User: What chemical problem does this site on a Nitrosomonas toxin pose for a nanobody?

Expert: The site is largely helical and mixes acidic side chains with aliphatic and aromatic ones. A binder has to cover the greasy parts while accommodating charged groups that are costly to strip of water. All structures and effects on binding here come from computation, not from experiment.

User: These are the sequences, each numbered sequentially rather than by an antibody scheme.

Target: MSSPNSYELIITNPARDDLEAIAVYSFIKWGEELTTKYTEELYETITNIANNPETGKSRYGVPRVIKGCKSGRHVVFYRIAGQTIFIIRVLHETMDHGRHF

Starting nanobody: EVQLVESGGGLVQPGGSLRLSCAASGVTVSENTFGWFRQAPGKGREFVATHSEGDQGSRTNYADSVKGRFTISRDNAGNSVYLQMNSLRAEDTAVYYCLFMKVERGDEFRVSYYWGQGTQVTVSS

Folding the sequences together gives this model.
């Protein structure tokens, strides 16, 4: 049960595509065990955003309403709208993030 | 229940061709990531090819060792996926496995992996 201060979390379709692509890439490179751990860590970061949305940082070239939280080698990008947090993208840390917004 | 059945393997001479098929039930090929992996004797399972569909269009990846020789494809009506293998070499000898990856429904991000039983490809004179 969410606390009174918890946000509703919505993973957008583009973010779901990103997460699936990460899982595929990771599976090819590291196999099932390491991929499971890595994707669990990504999900933990996503859920922690809902509990502590102020931990995200603004990033150069990215619209200011969009915050990012690092998980492993990826950044989870989100925005807050009312009591809902939208996970917008999950991009590799080496990407030019501004090009994806 | 998800079931994946590979077929089309066999014995072929170097330079020859084979087409592998993977008939799927319990999962829809048009909505999921699918791929092919292979395992040679004494080695771990090796990536061959994947195909994904998403909001941002399709993505297809090949291992460097098969790029230009192998083509992954699908038949949505028959709920099947294929691997066309051309210019086969001895090092392509392996058991080939069909893979489906499904992002599970719900509030969580979770990926499920489904494997077929494998089909043997042997490239020898």
């Amino acid at each position: 049960m969410s606390s009174p201060n918890s946000y509703e979390l919505i993973i957008t379709n583009p973010a779901r595509d990103d997460l699936e692509a990460i899982a595929v890439y990771s599976f090819i490179k590291w196999g099932e065990e390491l991929t499971t751990k890595y994707t669990e860590e990504l999900y933990e970061t996503i859920t922690n955003i809902a509990n502590n949305p102020e931990t995200g940082k603004s990033r150069y070239g990215v619209p200011r309403v969009i915050k990012g939280c690092k998980s492993g080698r990826h950044v989870v990008f989100y925005r807050i709208a009312g009591q809902t947090i939208f996970i917008i993208r999950v991009l590799h840390e080496t990407m030019d993030h501004g090009r994806h917004f | 229940e998800v079931q994946l059945v590979e077929s089309g393997g066999g014995l072929v001479q170097p330079g020859g061709s084979l087409r592998l098929s993977c008939a799927a039930s319990g999962v829809t090929v048009s909505e999921n990531t699918f791929g092919w992996f292979r395992q040679a004797p004494g080695k771990g399972r090796e990536f061959v090819a994947t195909h994904s569909e998403g909001d941002q269009g399709s993505r297809t990846n090949y291992a460097d060792s098969v790029k230009g020789r192998f083509t992954i494809s699908r038949d949505n009506a028959g709920n099947s996926v294929y691997l066309q293998m051309n210019s086969l070499r001895a090092e392509d000898t392996a058991v080939y496995y069909c893979l489906f990856m499904k992002v599970e429904r719900g509030d969580e991000f979770r990926v499920s992996y489904y494997w077929g039983q494998g089909t043997q490809v042997t490239v020898s004179s």

Call the best design so far the template. If arginine in place of Asp55 and proline in place of Phe109 were adopted, would they be worth keeping?

Expert: No, predicted binding declines. In CDR2, arginine keeps the contacts with target Asn13 and Asp17 and removes a like-charge pairing. In CDR3, proline gives up target Leu19 and Thr39, reaching Ile11 and staying against Tyr43. This step cannot separate their effects, and the starting design remains the template.

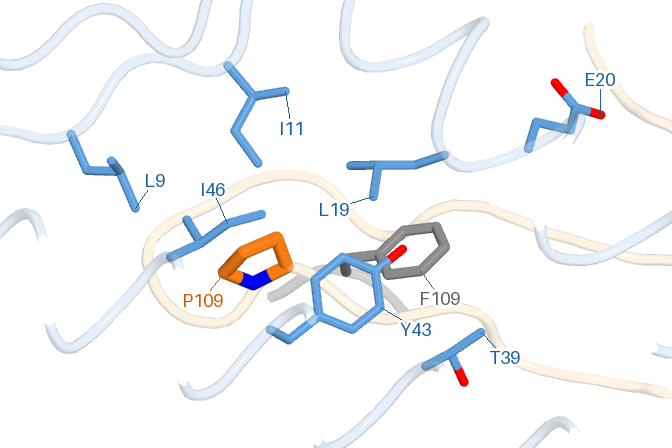
Proline in place of Phe109, near target Ile11, Leu19 and Tyr43, with the old side chain gray, the new one orange and target residues blue. The close-ups each come from a single predicted structure, whose polar contacts are dashed; some don't hold up in repeat predictions, and the text doesn't count them.

User: Is tyrosine in place of Phe109 likely to make the binder stickier?

Expert: No, predicted binding is about unchanged, so phenylalanine stays. Tyrosine still rests against target Leu19, Thr39 and Tyr43, adding Leu42 and a hydrogen bond to the Leu19 backbone. That bond may only repay the cost of taking the hydroxyl out of water.

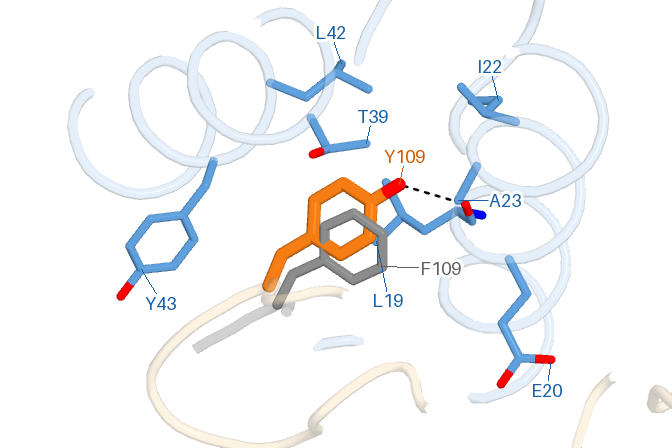
Tyrosine in place of Phe109, among target Leu19, Thr39, Leu42 and Tyr43.

User: Comment on whether aspartate in place of Gly54 favors binding.

Expert: It is predicted to disfavor binding. This CDR2 glycine only grazes target Asp17, whereas aspartate presses a negative charge against it, which probably repels. Binder Asp55 also loses its packing against target Asn13.

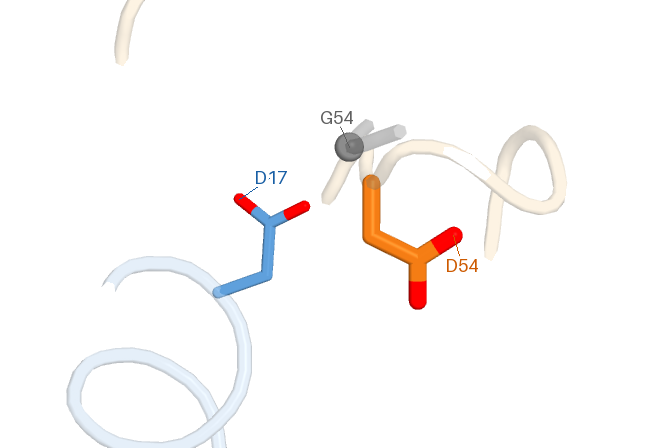
Aspartate in place of Gly54, beside target Asp17.

User: Do tryptophan in place of Ser52 and asparagine in place of Gly54 push affinity up or down?

Expert: Down, in the prediction. Both original CDR2 residues have little contact, Ser52 just brushing target Val24. Both replacements lie against target Asp17, while binder Asp55 again stops packing on target Asn13. Crowding is plausible, but neither substitution can be singled out.

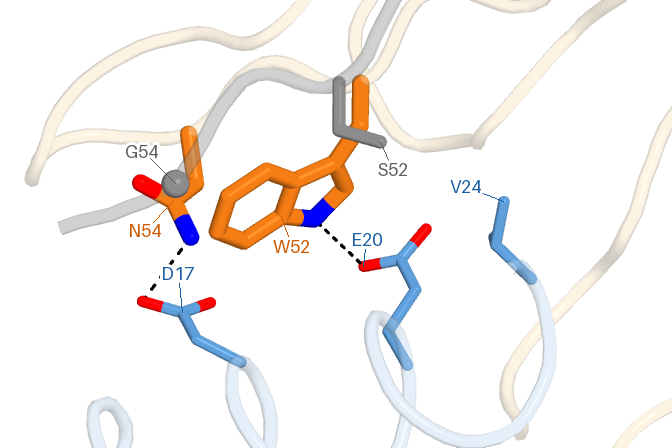
Tryptophan in place of Ser52 and asparagine in place of Gly54, near target Asp17, Glu20 and Val24.

User: Would leucine in place of Gly54 be worth keeping?

Expert: Yes, predicted binding improves, and this becomes the template. Leucine lies against target Asp17 and Glu20, although binder Asp107 loses a backbone hydrogen bond to target Tyr43. Acidic side chains have carbon stems, and leucine probably covers these without adding charge.

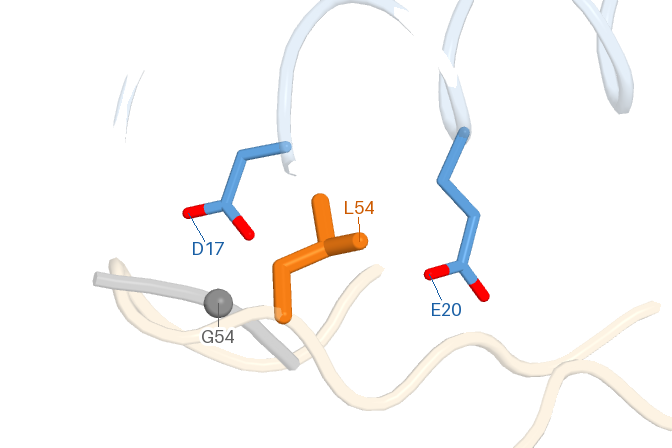
Leucine in place of Gly54, beside target Asp17 and Glu20.

User: With Leu54 present, is proline in place of Phe109 likely to make the binder stickier?

Expert: No, modelled binding barely changes, and the template stands. Proline again trades target Leu19 and Thr39 for Ile11. Binder Val103 takes up Leu19, and binder Arg105 bonds to the target Ile11 backbone, perhaps offsetting hydrogen bonds lost to target Asn13 and Arg16. This casts suspicion on Arg55 in the first step, though that template differs.

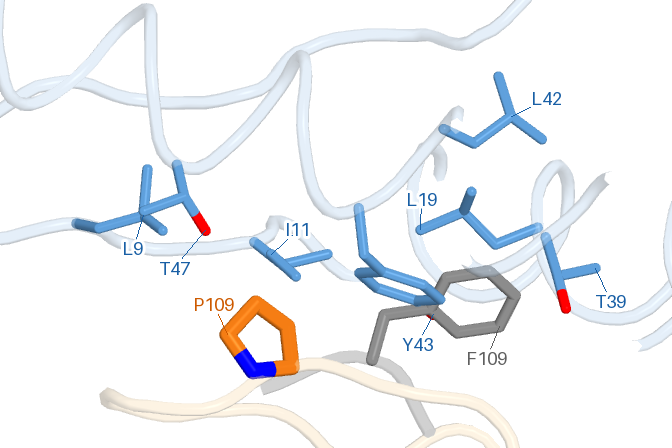
Proline in place of Phe109, near target Ile11, Leu19, Thr39 and Tyr43.

User: Comment on threonine in place of Leu54 together with proline in place of Phe109.

Expert: The pair disfavors predicted binding. Threonine touches target Asp17 but misses Glu20, and proline makes the same trade as before. The binder shifts, losing hydrogen bonds from CDR2 to target Asn13 and Asp17. Since proline alone is about neutral, the shorter, more polar threonine is the likely cause.

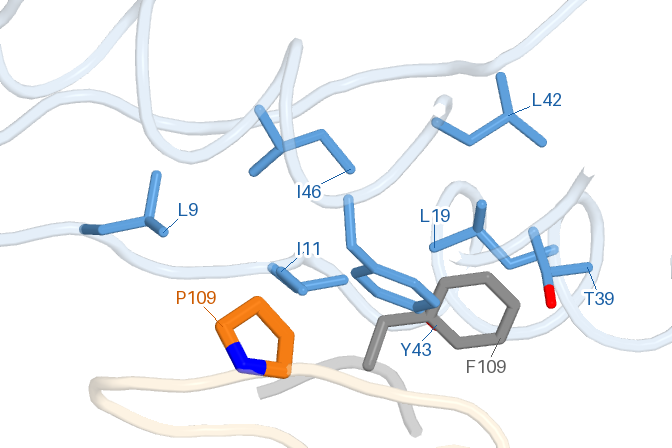
Proline in place of Phe109, with target Ile11, Leu19 and Tyr43.

User: Which way does histidine in place of Asn32 push affinity?

Expert: Neither way, the prediction suggests, so asparagine stays. Both side chains at this CDR1 position only skim target Glu20, apparently leaving little to gain or lose.

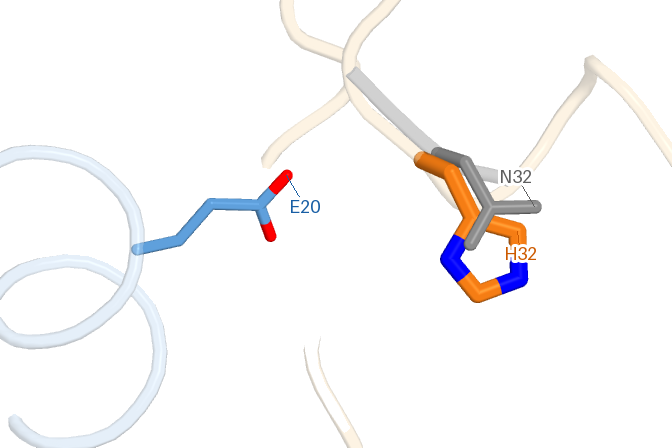
Histidine in place of Asn32, near target Glu20.

User: Would leucine in place of Tyr113 be worth adopting?

Expert: No, predicted binding declines sharply. Leucine at this CDR3 position still touches target Phe27 and Glu32, as tyrosine does, while binder Gly106 loses its backbone hydrogen bond to target Arg16. The contacts hardly explain so large a drop; tyrosine's flat ring may simply fit Phe27 better.

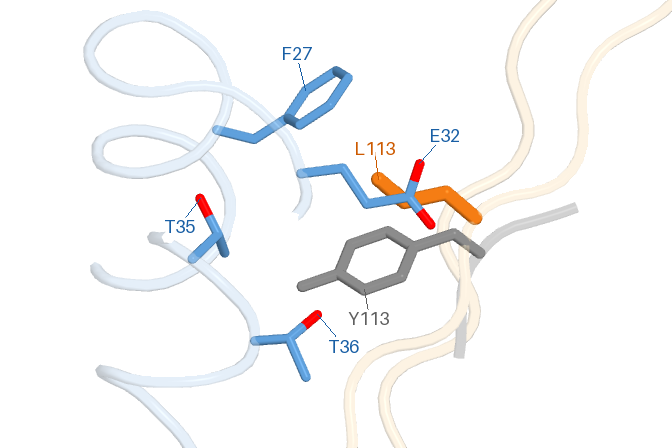
Leucine in place of Tyr113, beside target Phe27 and Glu32.

User: Are arginine in place of Asp55 and leucine in place of Tyr113 likely to make the binder stickier together?

Expert: No, it is predicted to be far less sticky. In the template, Asp55 hydrogen bonds to target Asn13 and, through its backbone, to Asp17, but this variant has no reliable modelled arrangement to compare. Leu113 is already very damaging alone, and arginine offers no rescue.

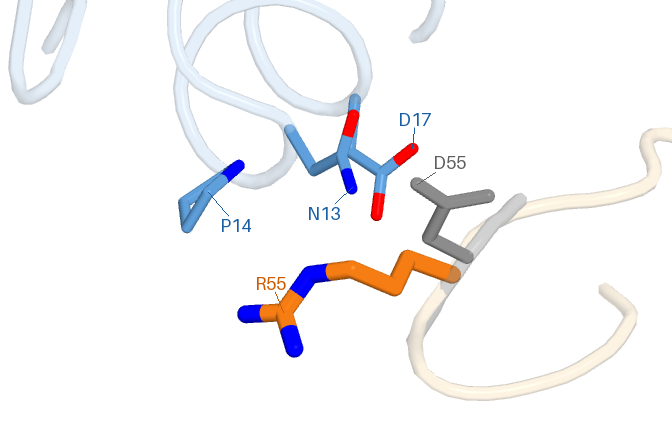
Arginine in place of Asp55, with target Asn13, Pro14 and Asp17.

User: Do glycine in place of Arg105 and alanine in place of Tyr113 favor or disfavor binding?

Expert: They disfavor it in the model. In CDR3, Arg105 only grazes target Arg16 and Glu20, and glycine makes no lasting contact. Alanine keeps target Phe27 but loses Glu32. Removing the ring probably hurts, though the contacts do not explain why this pair costs less than Leu113 alone.

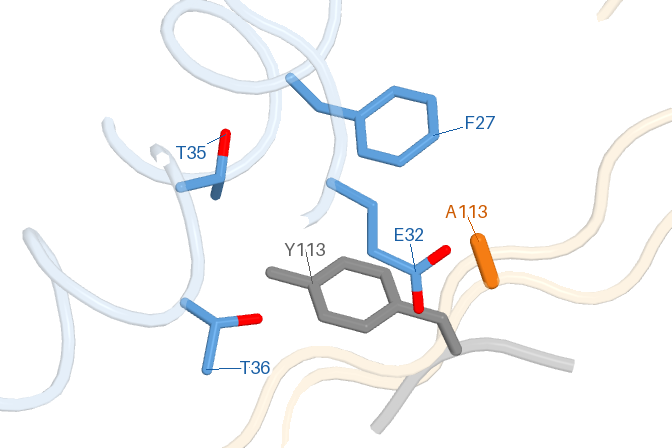
Alanine in place of Tyr113, near target Phe27 and Glu32.

User: I'd welcome your opinion on whether valine in place of Phe109, with tryptophan in place of Tyr113, pushes affinity up or down.

Expert: Predicted affinity goes down. Valine exchanges target Leu19 and Thr39 for Ile11 and Ile46, keeping Tyr43. Tryptophan keeps target Phe27 but exchanges Glu32 for Ala23 and Thr35. The binder moves, separating its Leu99 from target Phe27 and its Thr33 from target Val24. The larger ring may force this, but valine could contribute.

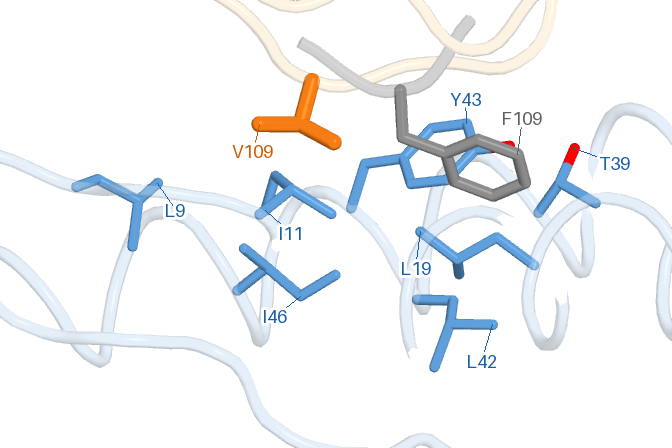
Valine in place of Phe109, among target Ile11, Tyr43 and Ile46.

User: Would aspartate in place of Thr33 be worth keeping?

Expert: No, computed binding declines. This CDR1 threonine hydrogen bonds to target Glu20 and rests on Val24. Aspartate still touches both, but replaces the hydrogen bond with neighboring negative charges, the probable source of the loss.

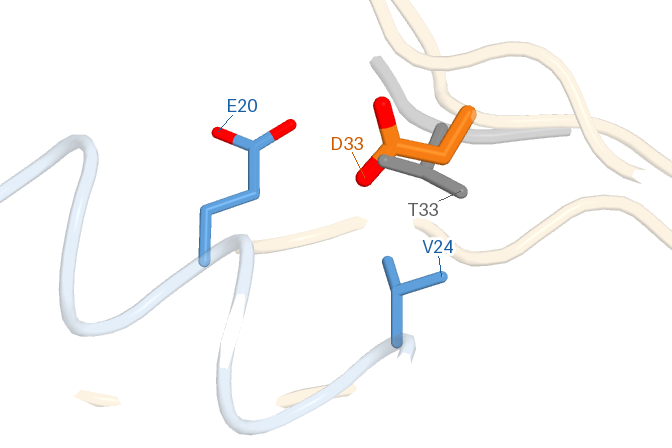
Aspartate in place of Thr33, beside target Glu20 and Val24.

User: Are lysine in place of Leu54 and glutamine in place of Gly106 likely to make the binder stickier?

Expert: No, less sticky by prediction. Despite its complementary charge, lysine only brushes target Asp17 and Ala21, surrendering leucine's packing on Asp17 and Glu20. In CDR3, glutamine loses the glycine's backbone hydrogen bond to target Arg16. Either loss could matter.

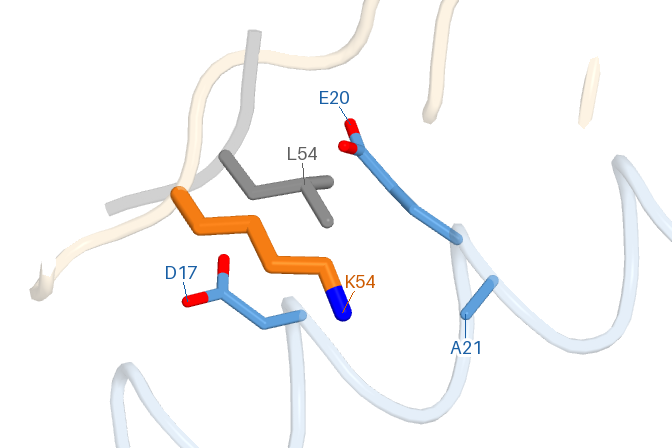
Lysine in place of Leu54, near target Asp17, Glu20 and Ala21.

User: Comment on glycine in place of Thr33 together with aspartate in place of Tyr113.

Expert: They strongly disfavor predicted binding, and the model finds no dependable placement for the binder. Glycine removes the hydroxyl suited to target Glu20, while aspartate swaps the ring beside target Phe27 for a charge that could repel Glu32. These are inferences from the template, and the blame cannot be divided.

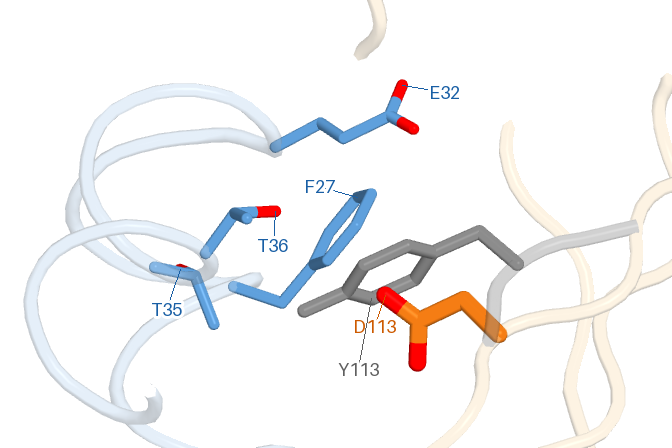
Aspartate in place of Tyr113, with target Phe27 and Glu32.

User: Does glycine in place of Leu99 push affinity up or down?

Expert: Far down, according to the prediction. Leu99, at the base of CDR3, meets target Phe27, as do binder Phe37, Tyr113 and Trp115. Glycine loses that contact, probably leaving a hole in this hydrophobic cluster and perhaps loosening the loop.

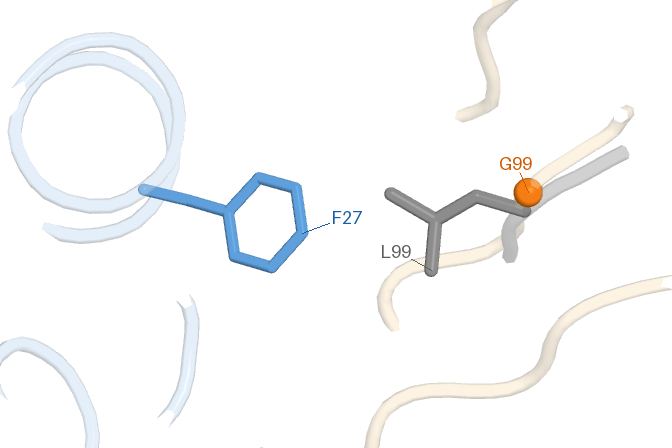
Glycine in place of Leu99, near target Phe27.

User: If glutamine in place of Tyr113 were adopted, would it be worth keeping?

Expert: No, predicted binding falls steeply. Glutamine touches target Phe27 but loses Glu32, and binder Arg105 comes close to the like-charged target Arg16. A flexible amide seems no better than leucine at standing in for the ring.

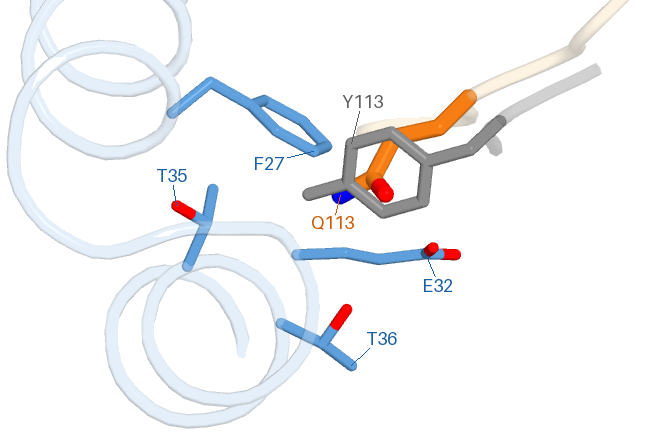
Glutamine in place of Tyr113, near target Phe27 and Glu32.

User: Are leucine in place of Phe109 and threonine in place of Val111 likely to make the binder stickier?

Expert: Yes, stickier by prediction, and both enter the template. Leucine keeps target Leu19 and Tyr43, drops Thr39 and adds Ile11 and Ile46. Nearby in CDR3, Val111 only grazes target Ala23, whereas threonine hydrogen bonds to Tyr43. Binder Asn32 and Arg105 gain hydrogen bonds to target Glu20 and the Ile11 backbone, respectively, while binder Gly106 loses its bond to target Arg16. Better hydrophobic fit and the new hydroxyl may both help, so the credit belongs to the pair.

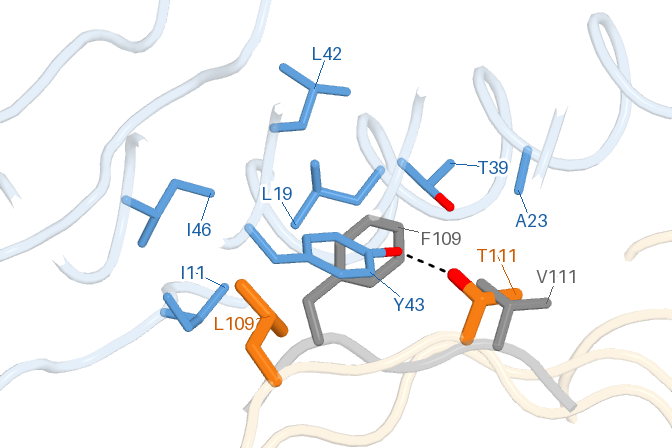
Leucine in place of Phe109 and threonine in place of Val111, among target Ile11, Leu19, Tyr43 and Ile46.

User: Comment on whether valine in place of Arg110 favors binding.

Expert: It disfavors predicted binding, so arginine stays. Either residue at this CDR3 position makes only glancing contact with target Tyr43, which does not explain the decline. Binder Asn32 loses its hydrogen bond to target Glu20, hinting at an indirect effect.

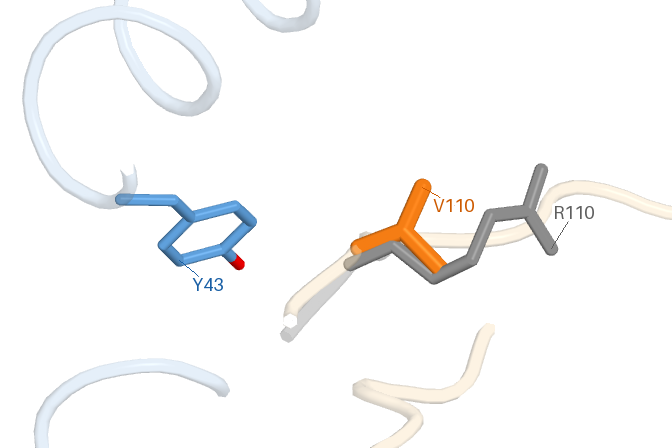
Valine in place of Arg110, near target Tyr43.

User: Which design comes out best overall?

Expert: The one with leucine in place of Gly54, leucine in place of Phe109 and threonine in place of Val111. It is predicted to bind far better than the starting nanobody, with a confidently modelled interface.

Its sequence is: EVQLVESGGGLVQPGGSLRLSCAASGVTVSENTFGWFRQAPGKGREFVATHSELDQGSRTNYADSVKGRFTISRDNAGNSVYLQMNSLRAEDTAVYYCLFMKVERGDELRTSYYWGQGTQVTVSS

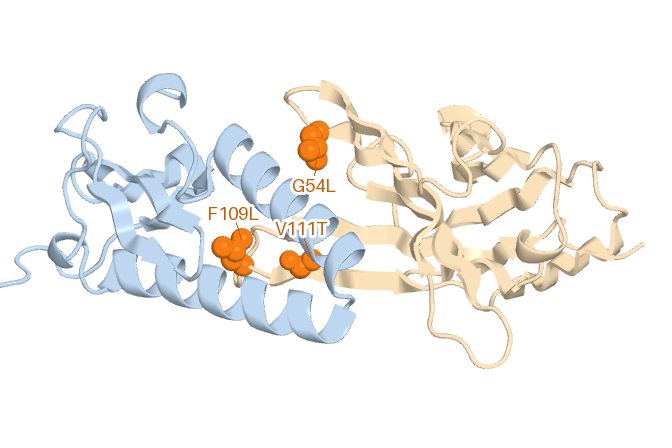
The whole final complex, with the target pale blue, the binder pale orange and the side chains that differ from the start as orange spheres.

User: What does this target want from a binder?

Expert: The predictions favor a hydrophobic cluster around target Phe27, especially binder Leu99 and Tyr113, accompanied by framework Phe37 and Trp115. No variant that replaces the tyrosine matches it. At the target patch of Ile11, Leu19, Tyr43 and Ile46, binder position 109 is more tolerant, and does best as leucine paired with Thr111, which hydrogen bonds to Tyr43.

Along target Asp17 and Glu20, the predictions favor uncharged partners: leucine at binder position 54 for packing and threonine at 33 for hydrogen bonding. They argue against acids at either position, against emptying position 99 and against replacing binder Arg110 with valine. Positive charge is no automatic remedy near these acids, since the variants carrying Lys54 or Arg55, always alongside another substitution, are all predicted to bind less well.